# Fitting a helical minibinder to ATP synthase subunit F

A lone phenylalanine stands out among the leucines, valines and isoleucines of this binding site. It belongs to our target, subunit F of an A0A1-type ATP synthase from sulfur-oxidizing symbionts, though the sequence may cover only one domain.

Target sequence: MQSEVLFIGDEVTAAGFRLAGVTVMTPEKEKLNEVLAQVCEHASLILVTAEFIESLDSQLQQEYMMKVSPMIVVIADINNGVPVTDLAVQVRRTLGILE

Starting minibinder, 67 residues: SYARLKEAVAISIAGIISAPSKEERRKLAEEMVDLFEEVLDDVDDDDEDSRKLIERAIEVYKFLANN

A model of the two together, with the target as the first chain:
């Protein structure tokens, strides 16, 4: 059974995820906390844009970022391409893998 | 650390969905499967949270590779 992965953010960013077959929601920012409360019961991984997560009170931001289940991952805006042309290299650097 | 894993997952998914074509998306997604399977081998058996995150991420990459 495939785990439920959910994206929450603006329509422009959501379009890319939707094309890839990820379930997306594009609520008003003011409704983000309500949406998160509802989907945390069902999702195993939630992807949320930085712009949306920053709309929450800072205490709520900390609470969601500390959650282990569901896993909440903040997606940064990637409008400008990073000069690094190899995704694997960038991911290894983020993980701290030296080889 | 778990925080670095979450960041790495975010970067990888964003990179895969930003691919200019379905073929490129599949190639990147398959590359991430291989990478994260290596990472999973290095994670302690008793670090259940990290192992679950990596396993979920691998499921996502496989889904993206086929869609």
């Amino acid at each position: 059974m495939q785990s439920e992965v959910l994206f929450i953010g603006d329509e422009v960013t959501a379009a890319g995820f939707r094309l890839a077959g990820v379930t997306v929601m594009t609520p008003e920012k003011e409704k983000l906390n309500e949406v998160l409360a509802q989907v945390c019961e069902h999702a195993s991984l939630i992807l949320v844009t930085a712009e949306f997560i920053e709309s929450l009170d800072s205490q709520l931001q900390q609470e969601y970022m500390m959650k282990v289940s569901p896993m909440i991952v903040v997606i940064a805006d990637i409008n400008n391409g990073v000069p690094v042309t190899d995704l694997a290299v960038q991911v290894r650097r983020t993980l701290g893998i030296l080889e | 650390s778990y925080a670095r894993l979450k960041e790495a997952v975010a970067i990888s998914i964003a990179g895969i969905i930003s691919a200019p074509s379905k073929e490129e998306r599949r190639k990147l997604a398959e590359e991430m499967v291989d990478l994260f399977e290596e990472v999973l081998d290095d994670v302690d058996d008793d670090d259940e949270d990290s192992r679950k995150l990596i396993e979920r991420a691998i499921e996502v990459y496989k889904f993206l590779a086929n869609n």

The structures and every shift in binding come from computation, not experiment.

The binder has three helices. Helix 1 meets that phenylalanine, Phe17, along with target Leu47, Thr94 and Leu95. Helix 2 lies against the target helix bearing Leu87 and Val91, while helix 3 covers target Val5 and Met71. Each round mutates the template, the best binder so far, and mutations carry forward only when the variant improves on it.

## Round 1: A8N/A10F

The modelled interaction gets weaker. In helix 1 of the template, Ala8 rests against target Thr94 and Leu95, and Ala10 grazes the target strand from Val73 to Ile75. The variant cannot be placed reliably. A polar amide may suit the first spot poorly, or a ring may crowd the second.

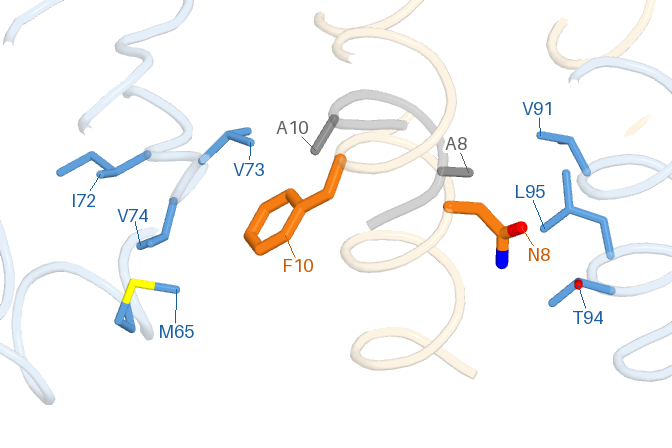
A8N/A10F, with old side chains in gray, new ones in orange, and target residues including Val73, Thr94 and Leu95 in blue. Throughout, dashed lines are the polar contacts of just the one model drawn; the discussion ignores those that don't recur across predictions.

## Round 2: A10G/R56L/E59K

These mutations strengthen the modelled interaction, and all three enter the template. In helix 3, Arg56 hydrogen-bonds to target Ser3; Leu56 gives up that bond, keeps target Met71 and adds Glu4 and Ser44. Binder Lys59 lies near target Glu4, plausibly a better charge match than glutamate, while Gly10 still skims the strand. Their separate contributions are unknown.

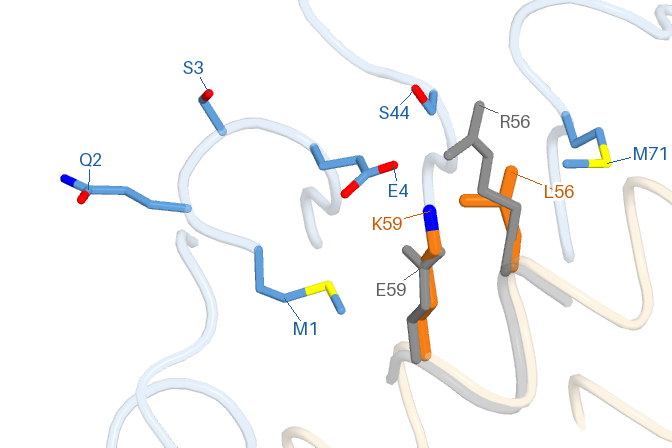
R56L/E59K beside target Met1, Ser3, Glu4, Ser44 and Met71.

## Round 3: G10V/L28F

The modelled interaction becomes much weaker, and no dependable arrangement emerges. Branched valine may not fit where binder Gly10 approaches the strand. In helix 2, phenylalanine also replaces a leucine that contacts target Val84 and Leu87, so the cause is ambiguous.

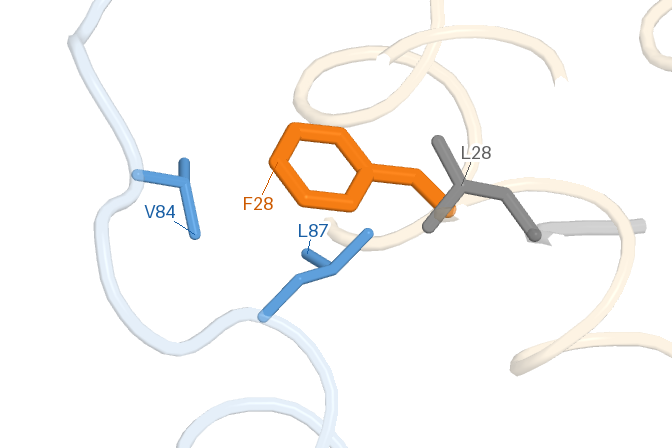
L28F with target Val84 and Leu87.

## Round 4: R4Y/V9W

This pair greatly weakens the modelled interaction. In helix 1, Arg4 only brushes target Thr94 to Gly96, whereas Val9 sits against target Val73. Tryptophan may overfill that closer contact, but the variant's placement is too uncertain to tell.

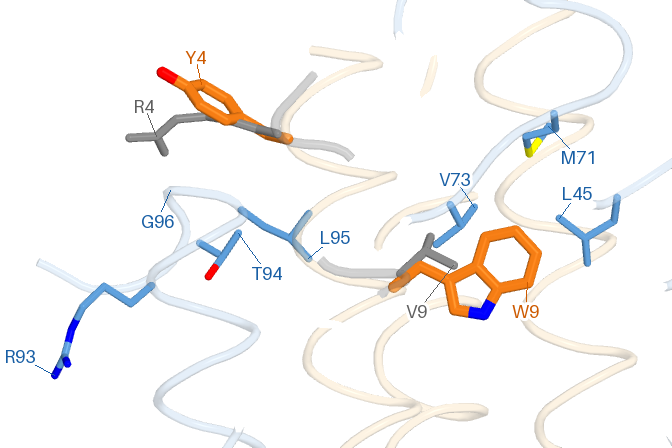
R4Y/V9W with target Leu45, Val73, Thr94 and Leu95.

## Round 5: I13R/M32L

The result is a far weaker modelled interaction, with no trustworthy complex. In the template, Ile13 contacts target Phe17 and Leu47, and Met32 contacts target Ala88 and Val91. Burying arginine's charge in a nonpolar patch is the likelier problem, although the milder M32L may contribute.

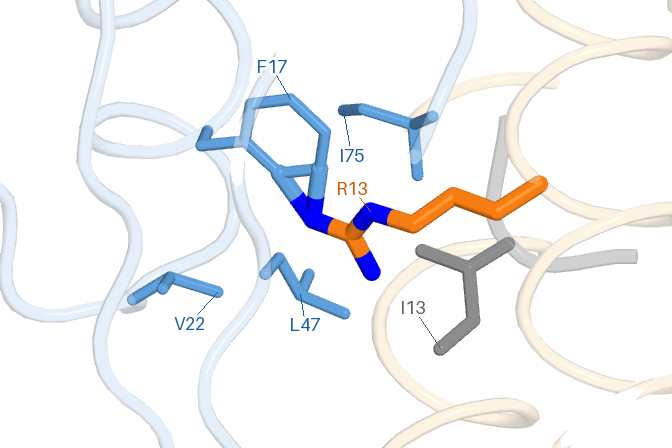
I13R among target Phe17, Val22, Leu47 and Ile75.

## Round 6: R4T/V9Y/L28W

Here the modelled interaction weakens. Each new side chain finds target partners: Thr4 meets Leu95, Tyr9 adds Leu45 to Val73, and Trp28 retains Val84 and Leu87. However, binder Ile13 loses target Leu47, and binder Phe36 loses target Val91. The larger rings may buy local contact at the expense of fit elsewhere.

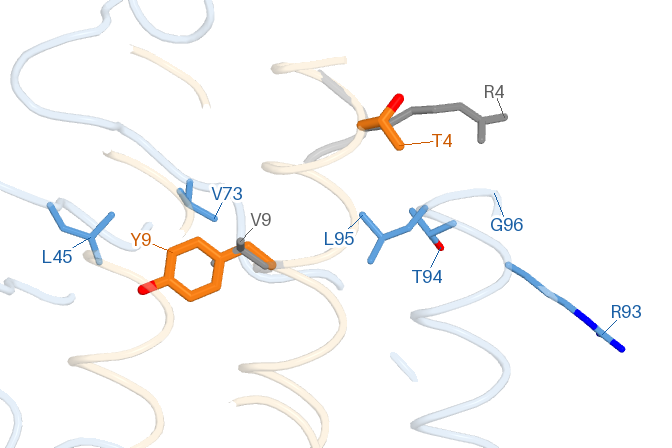
R4T/V9Y near target Leu45, Val73 and Leu95.

## Round 7: D49A

The modelled interaction is about the same, so the template stays. Shortening this helix 3 residue loosens its contact with target Val68. Elsewhere, gains and losses seem to cancel: for example, binder Lys59 forms a salt bridge with target Glu4, while binder Phe63 leaves target Met1 and Gly21.

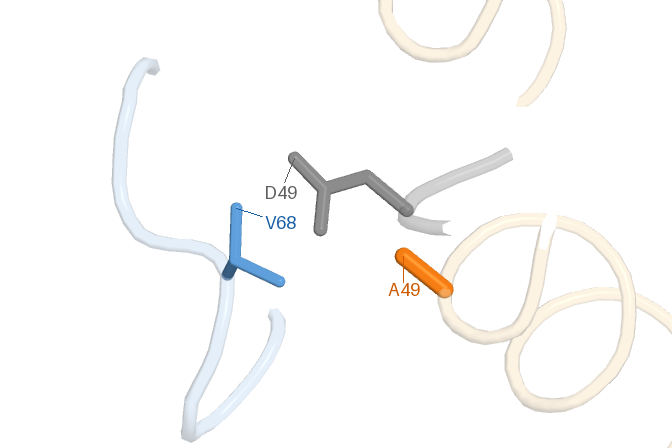
D49A next to target Val68.

## Round 8: G10F/L28M

A much weaker modelled interaction follows, and the binder's position is unresolved. Methionine is a modest substitute for leucine against target Val84 and Leu87. Suspicion therefore falls on binder position 10, where a ring would need room beside the strand.

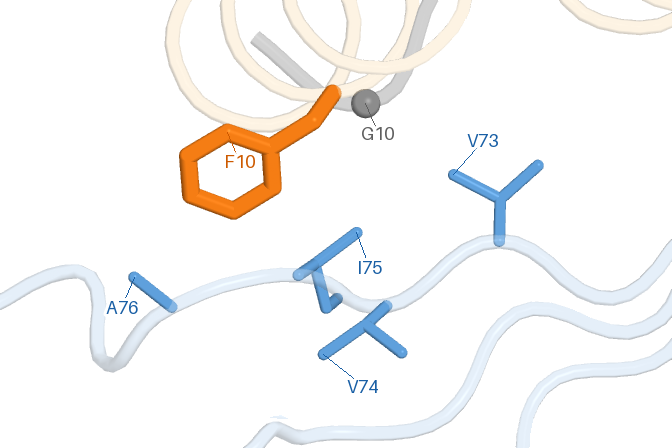
G10F facing target Val73, Val74, Ile75 and Ala76.

## Round 9: G10F/L35W

Again the modelled interaction weakens sharply. Binder Leu35, in helix 2, lies against target Val91 and Arg92, and tryptophan may be too large there. Still, every variant with phenylalanine or valine at position 10 lacks a reliable structure for the complex, suggesting a shared clash.

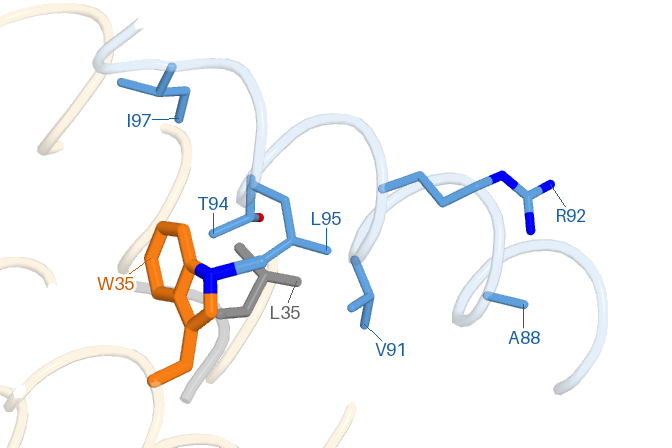
L35W with target Ala88, Val91, Arg92 and Leu95.

## Round 10: F63K/L64F

The modelled interaction gets much stronger, and this becomes the template. The pair moves an aromatic ring one step along helix 3. Where Leu64 only grazes target Ala20 and Val22, Phe64 settles against target Phe17 and Ala20. Lys63 contacts Ala20 too, giving up the old ring's contacts with target Met1, Gly21 and Val22.

Packing ring against ring is an attractive explanation, but neither mutation is tested alone. Binder Ala14 also gains target Ala76 and Ile78, and binder Lys59 forms a salt bridge with target Glu4.

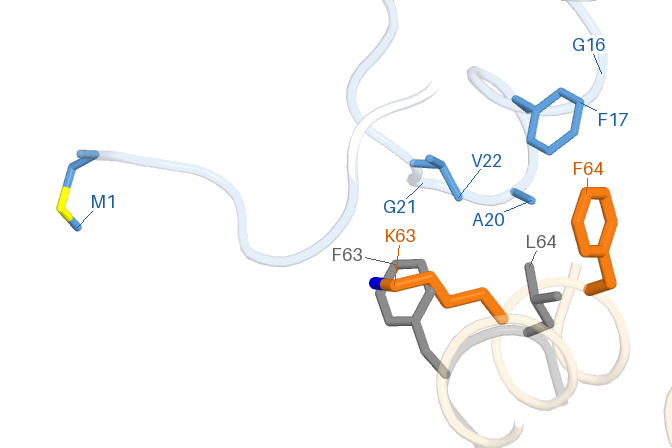
F63K/L64F beside target Phe17, Ala20, Gly21 and Val22.

## Round 11: A14G/L56I/K63W

Together these make the modelled interaction far weaker. Binder Gly14 loses alanine's packing with target Ala76 and Ile78, and may loosen helix 1. Ile56 keeps target Leu45 and Met71 but drops Glu4 and Ser44, while Trp63 shifts from target Ala20 to Val5 and Val22. Any of these could matter.

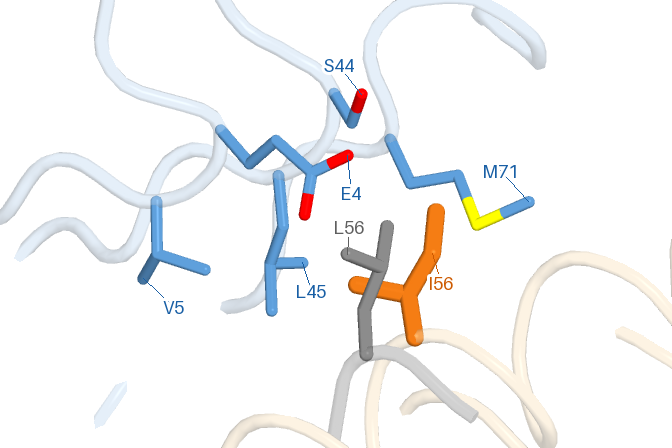
L56I among target Glu4, Ser44, Leu45 and Met71.

## Round 12: L28E

The modelled interaction hardly changes. Glutamate contacts target Leu87 as leucine does, perhaps using its methylene groups while its charge stays in water. This tolerance fits the idea that position 10 drives the losses in rounds 3 and 8.

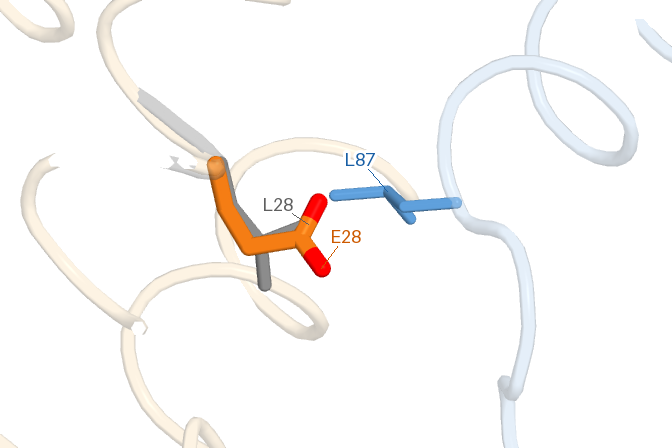
L28E alongside target Leu87.

## Round 13: F36I

This mutation leaves the modelled interaction roughly level. Phe36, in helix 2, touches target Val91 and Leu95, whereas isoleucine makes no lasting contact. A few other contacts also disappear, so the contacts alone do not explain the tolerance.

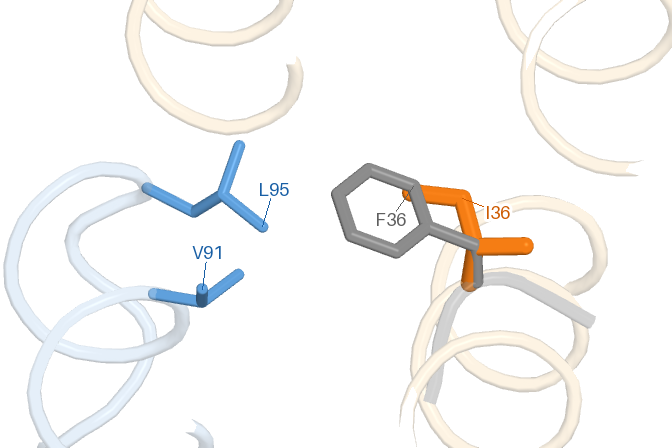
F36I with target Val91 and Leu95.

## Round 14: S12W

The modelled interaction gets much weaker. Ser12, in helix 1, lightly touches target Leu87 and Val91; tryptophan presses against Ala88 and Val91. Meanwhile binder Leu28 and Met32 lose target Leu87, and binder Ile11 trades target Thr94 for Val91. The large ring probably acts as a wedge.

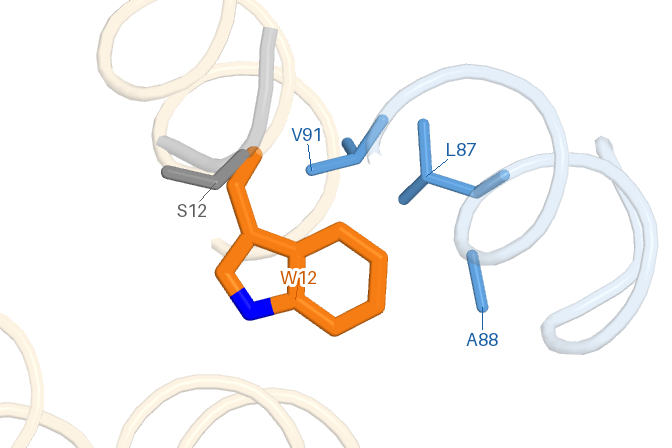
S12W beside target Leu87, Ala88 and Val91.

## Round 15: S12A

With alanine, the modelled interaction is essentially unchanged. Like serine, it just reaches target Leu87 and Val91. Binder Glu31 also comes near the like-charged target Asp86, with no evident net cost. Taken with round 14, this suggests that small size matters more than the hydroxyl.

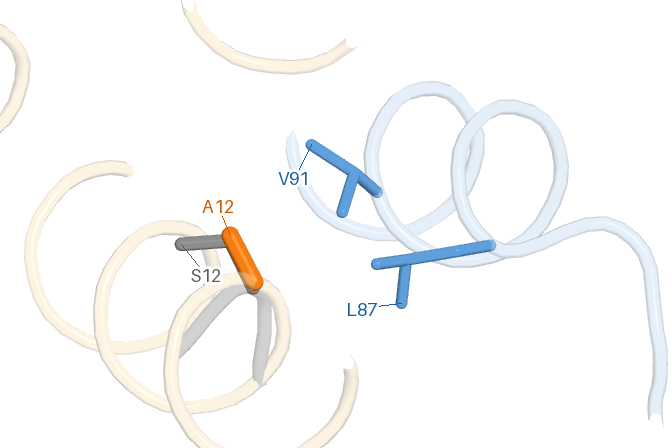
S12A near target Leu87 and Val91.

## Round 16: I13F

The modelled interaction holds about steady. Phenylalanine keeps isoleucine's target partners, Phe17, Leu47 and Ile75. The patch appears to accept either hydrophobic shape, and the template retains Ile13.

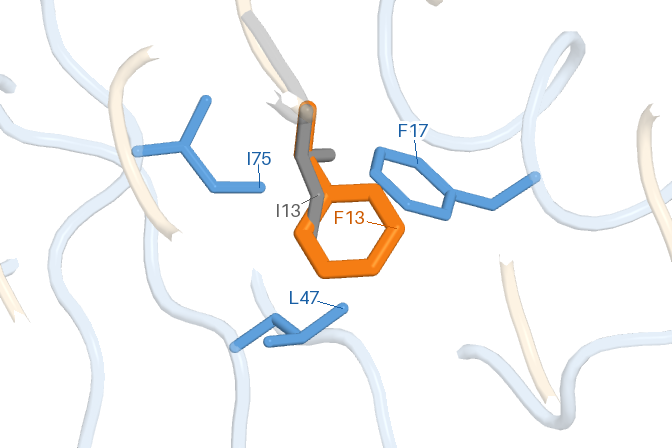
I13F among target Phe17, Leu47 and Ile75.

## Round 17: Y2L

The modelled interaction grows stronger, and Leu2 joins the template. At the start of helix 1, tyrosine leans on target Met71, while leucine only brushes Met71 and Val68. Binder Lys6 now lies against Met71 and moves a hydrogen bond from the backbone of target Ile72 to that of Lys67. The benefit may be indirect, with removal of the ring letting Lys6 settle.

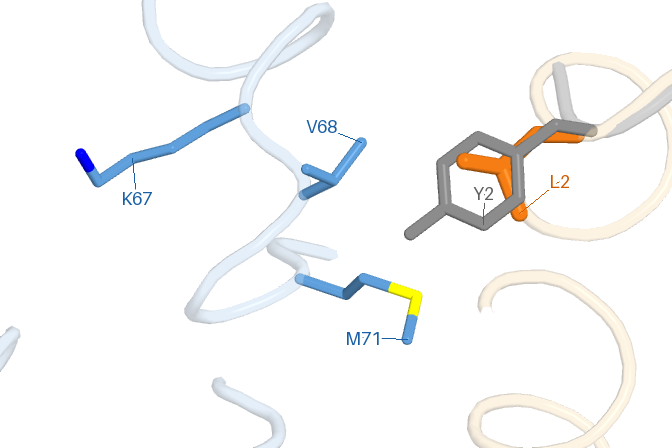
Y2L near target Lys67, Val68 and Met71.

## Round 18: A3Q/A14S/K52R

There is little change in the modelled interaction. Binder Gln3 just reaches target Met65, where alanine has no steady partner. Ser14 exchanges packing against target Ala76 and Ile78 for a hydrogen bond to the Ala76 backbone. Arg52 likewise leaves target Met71 to bond with the Val68 backbone. The new bonds may only repay the lost packing and the cost of shedding water.

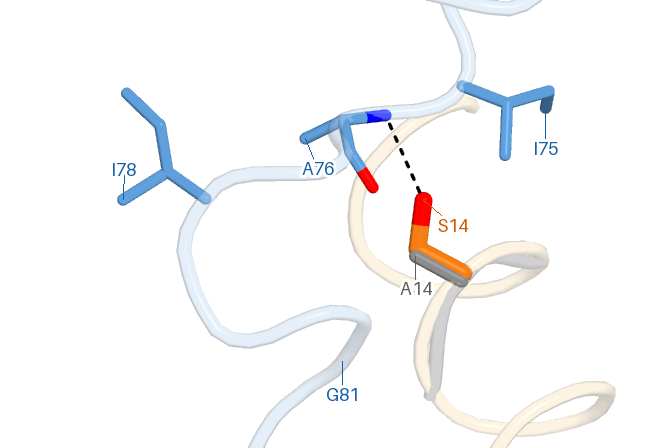
A14S with target Ile75, Ala76 and Ile78.

## Round 19: G10A/L35I/F64I

The modelled interaction comes out weaker. Binder Ile64 keeps target Ala20 but loses Phe17, and Ile35 keeps target Ala88 and Arg92 but loses Val91. Ala10 skims the strand much as glycine does. Lost hydrophobic packing is a plausible cause, though the three effects cannot be separated.

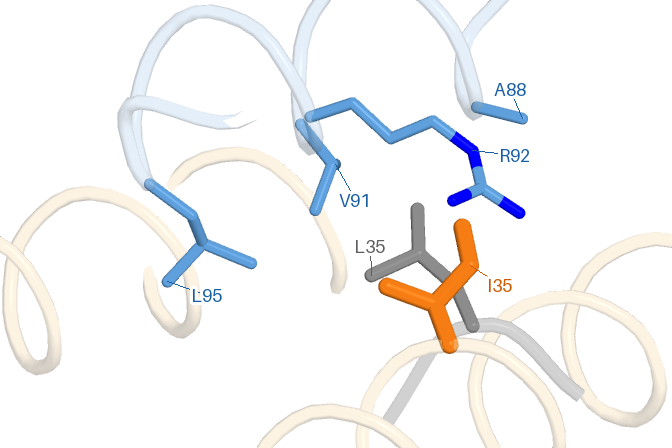
L35I beside target Ala88, Val91 and Arg92.

## The resulting design

The best design is the round 17 template, Y2L/A10G/R56L/E59K/F63K/L64F. Its modelled interaction is much stronger than that of the starting binder, and its interface is predicted with confidence.

Final sequence: SLARLKEAVGISIAGIISAPSKEERRKLAEEMVDLFEEVLDDVDDDDEDSRKLIELAIKVYKKFANN

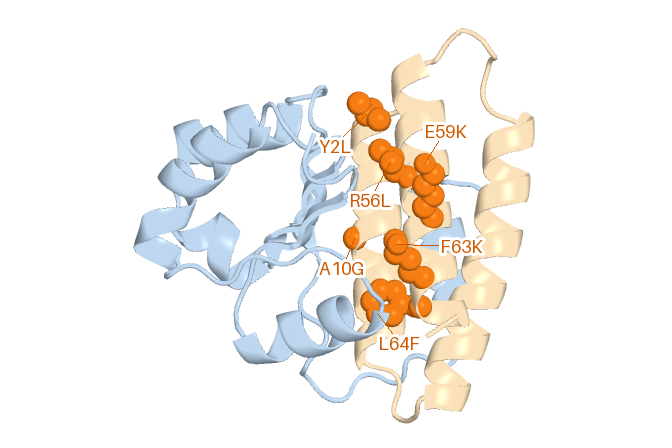
The final complex, with the target in pale blue, the binder in pale orange and side chains that differ from the start as orange spheres.

## What this target wants

The predictions favor hydrophobic cover for target Phe17 and its neighbors: isoleucine or phenylalanine at binder position 13, Ile17 nearby, and phenylalanine at 64, introduced together with Lys63. Also on helix 3, the favored design places Leu56 against target Leu45 and Lys59 opposite target Glu4. Binder Ala8, Ile11, Met32 and Leu35 cover the target helix from Leu87 to Leu95. Binder Lys6 hydrogen-bonds to the target backbone, with leucine preferred to tyrosine at nearby position 2.

They also favor small residues where helix 1 runs closest to the target: glycine at 10, serine or alanine at 12, and alanine or serine at 14. Binder positions 28, 36 and 49 tolerate the single substitutions tried. The clearest thing to avoid is tryptophan at 12. Combined mutations also argue against bulk at 9 or 10 and a charge at 13.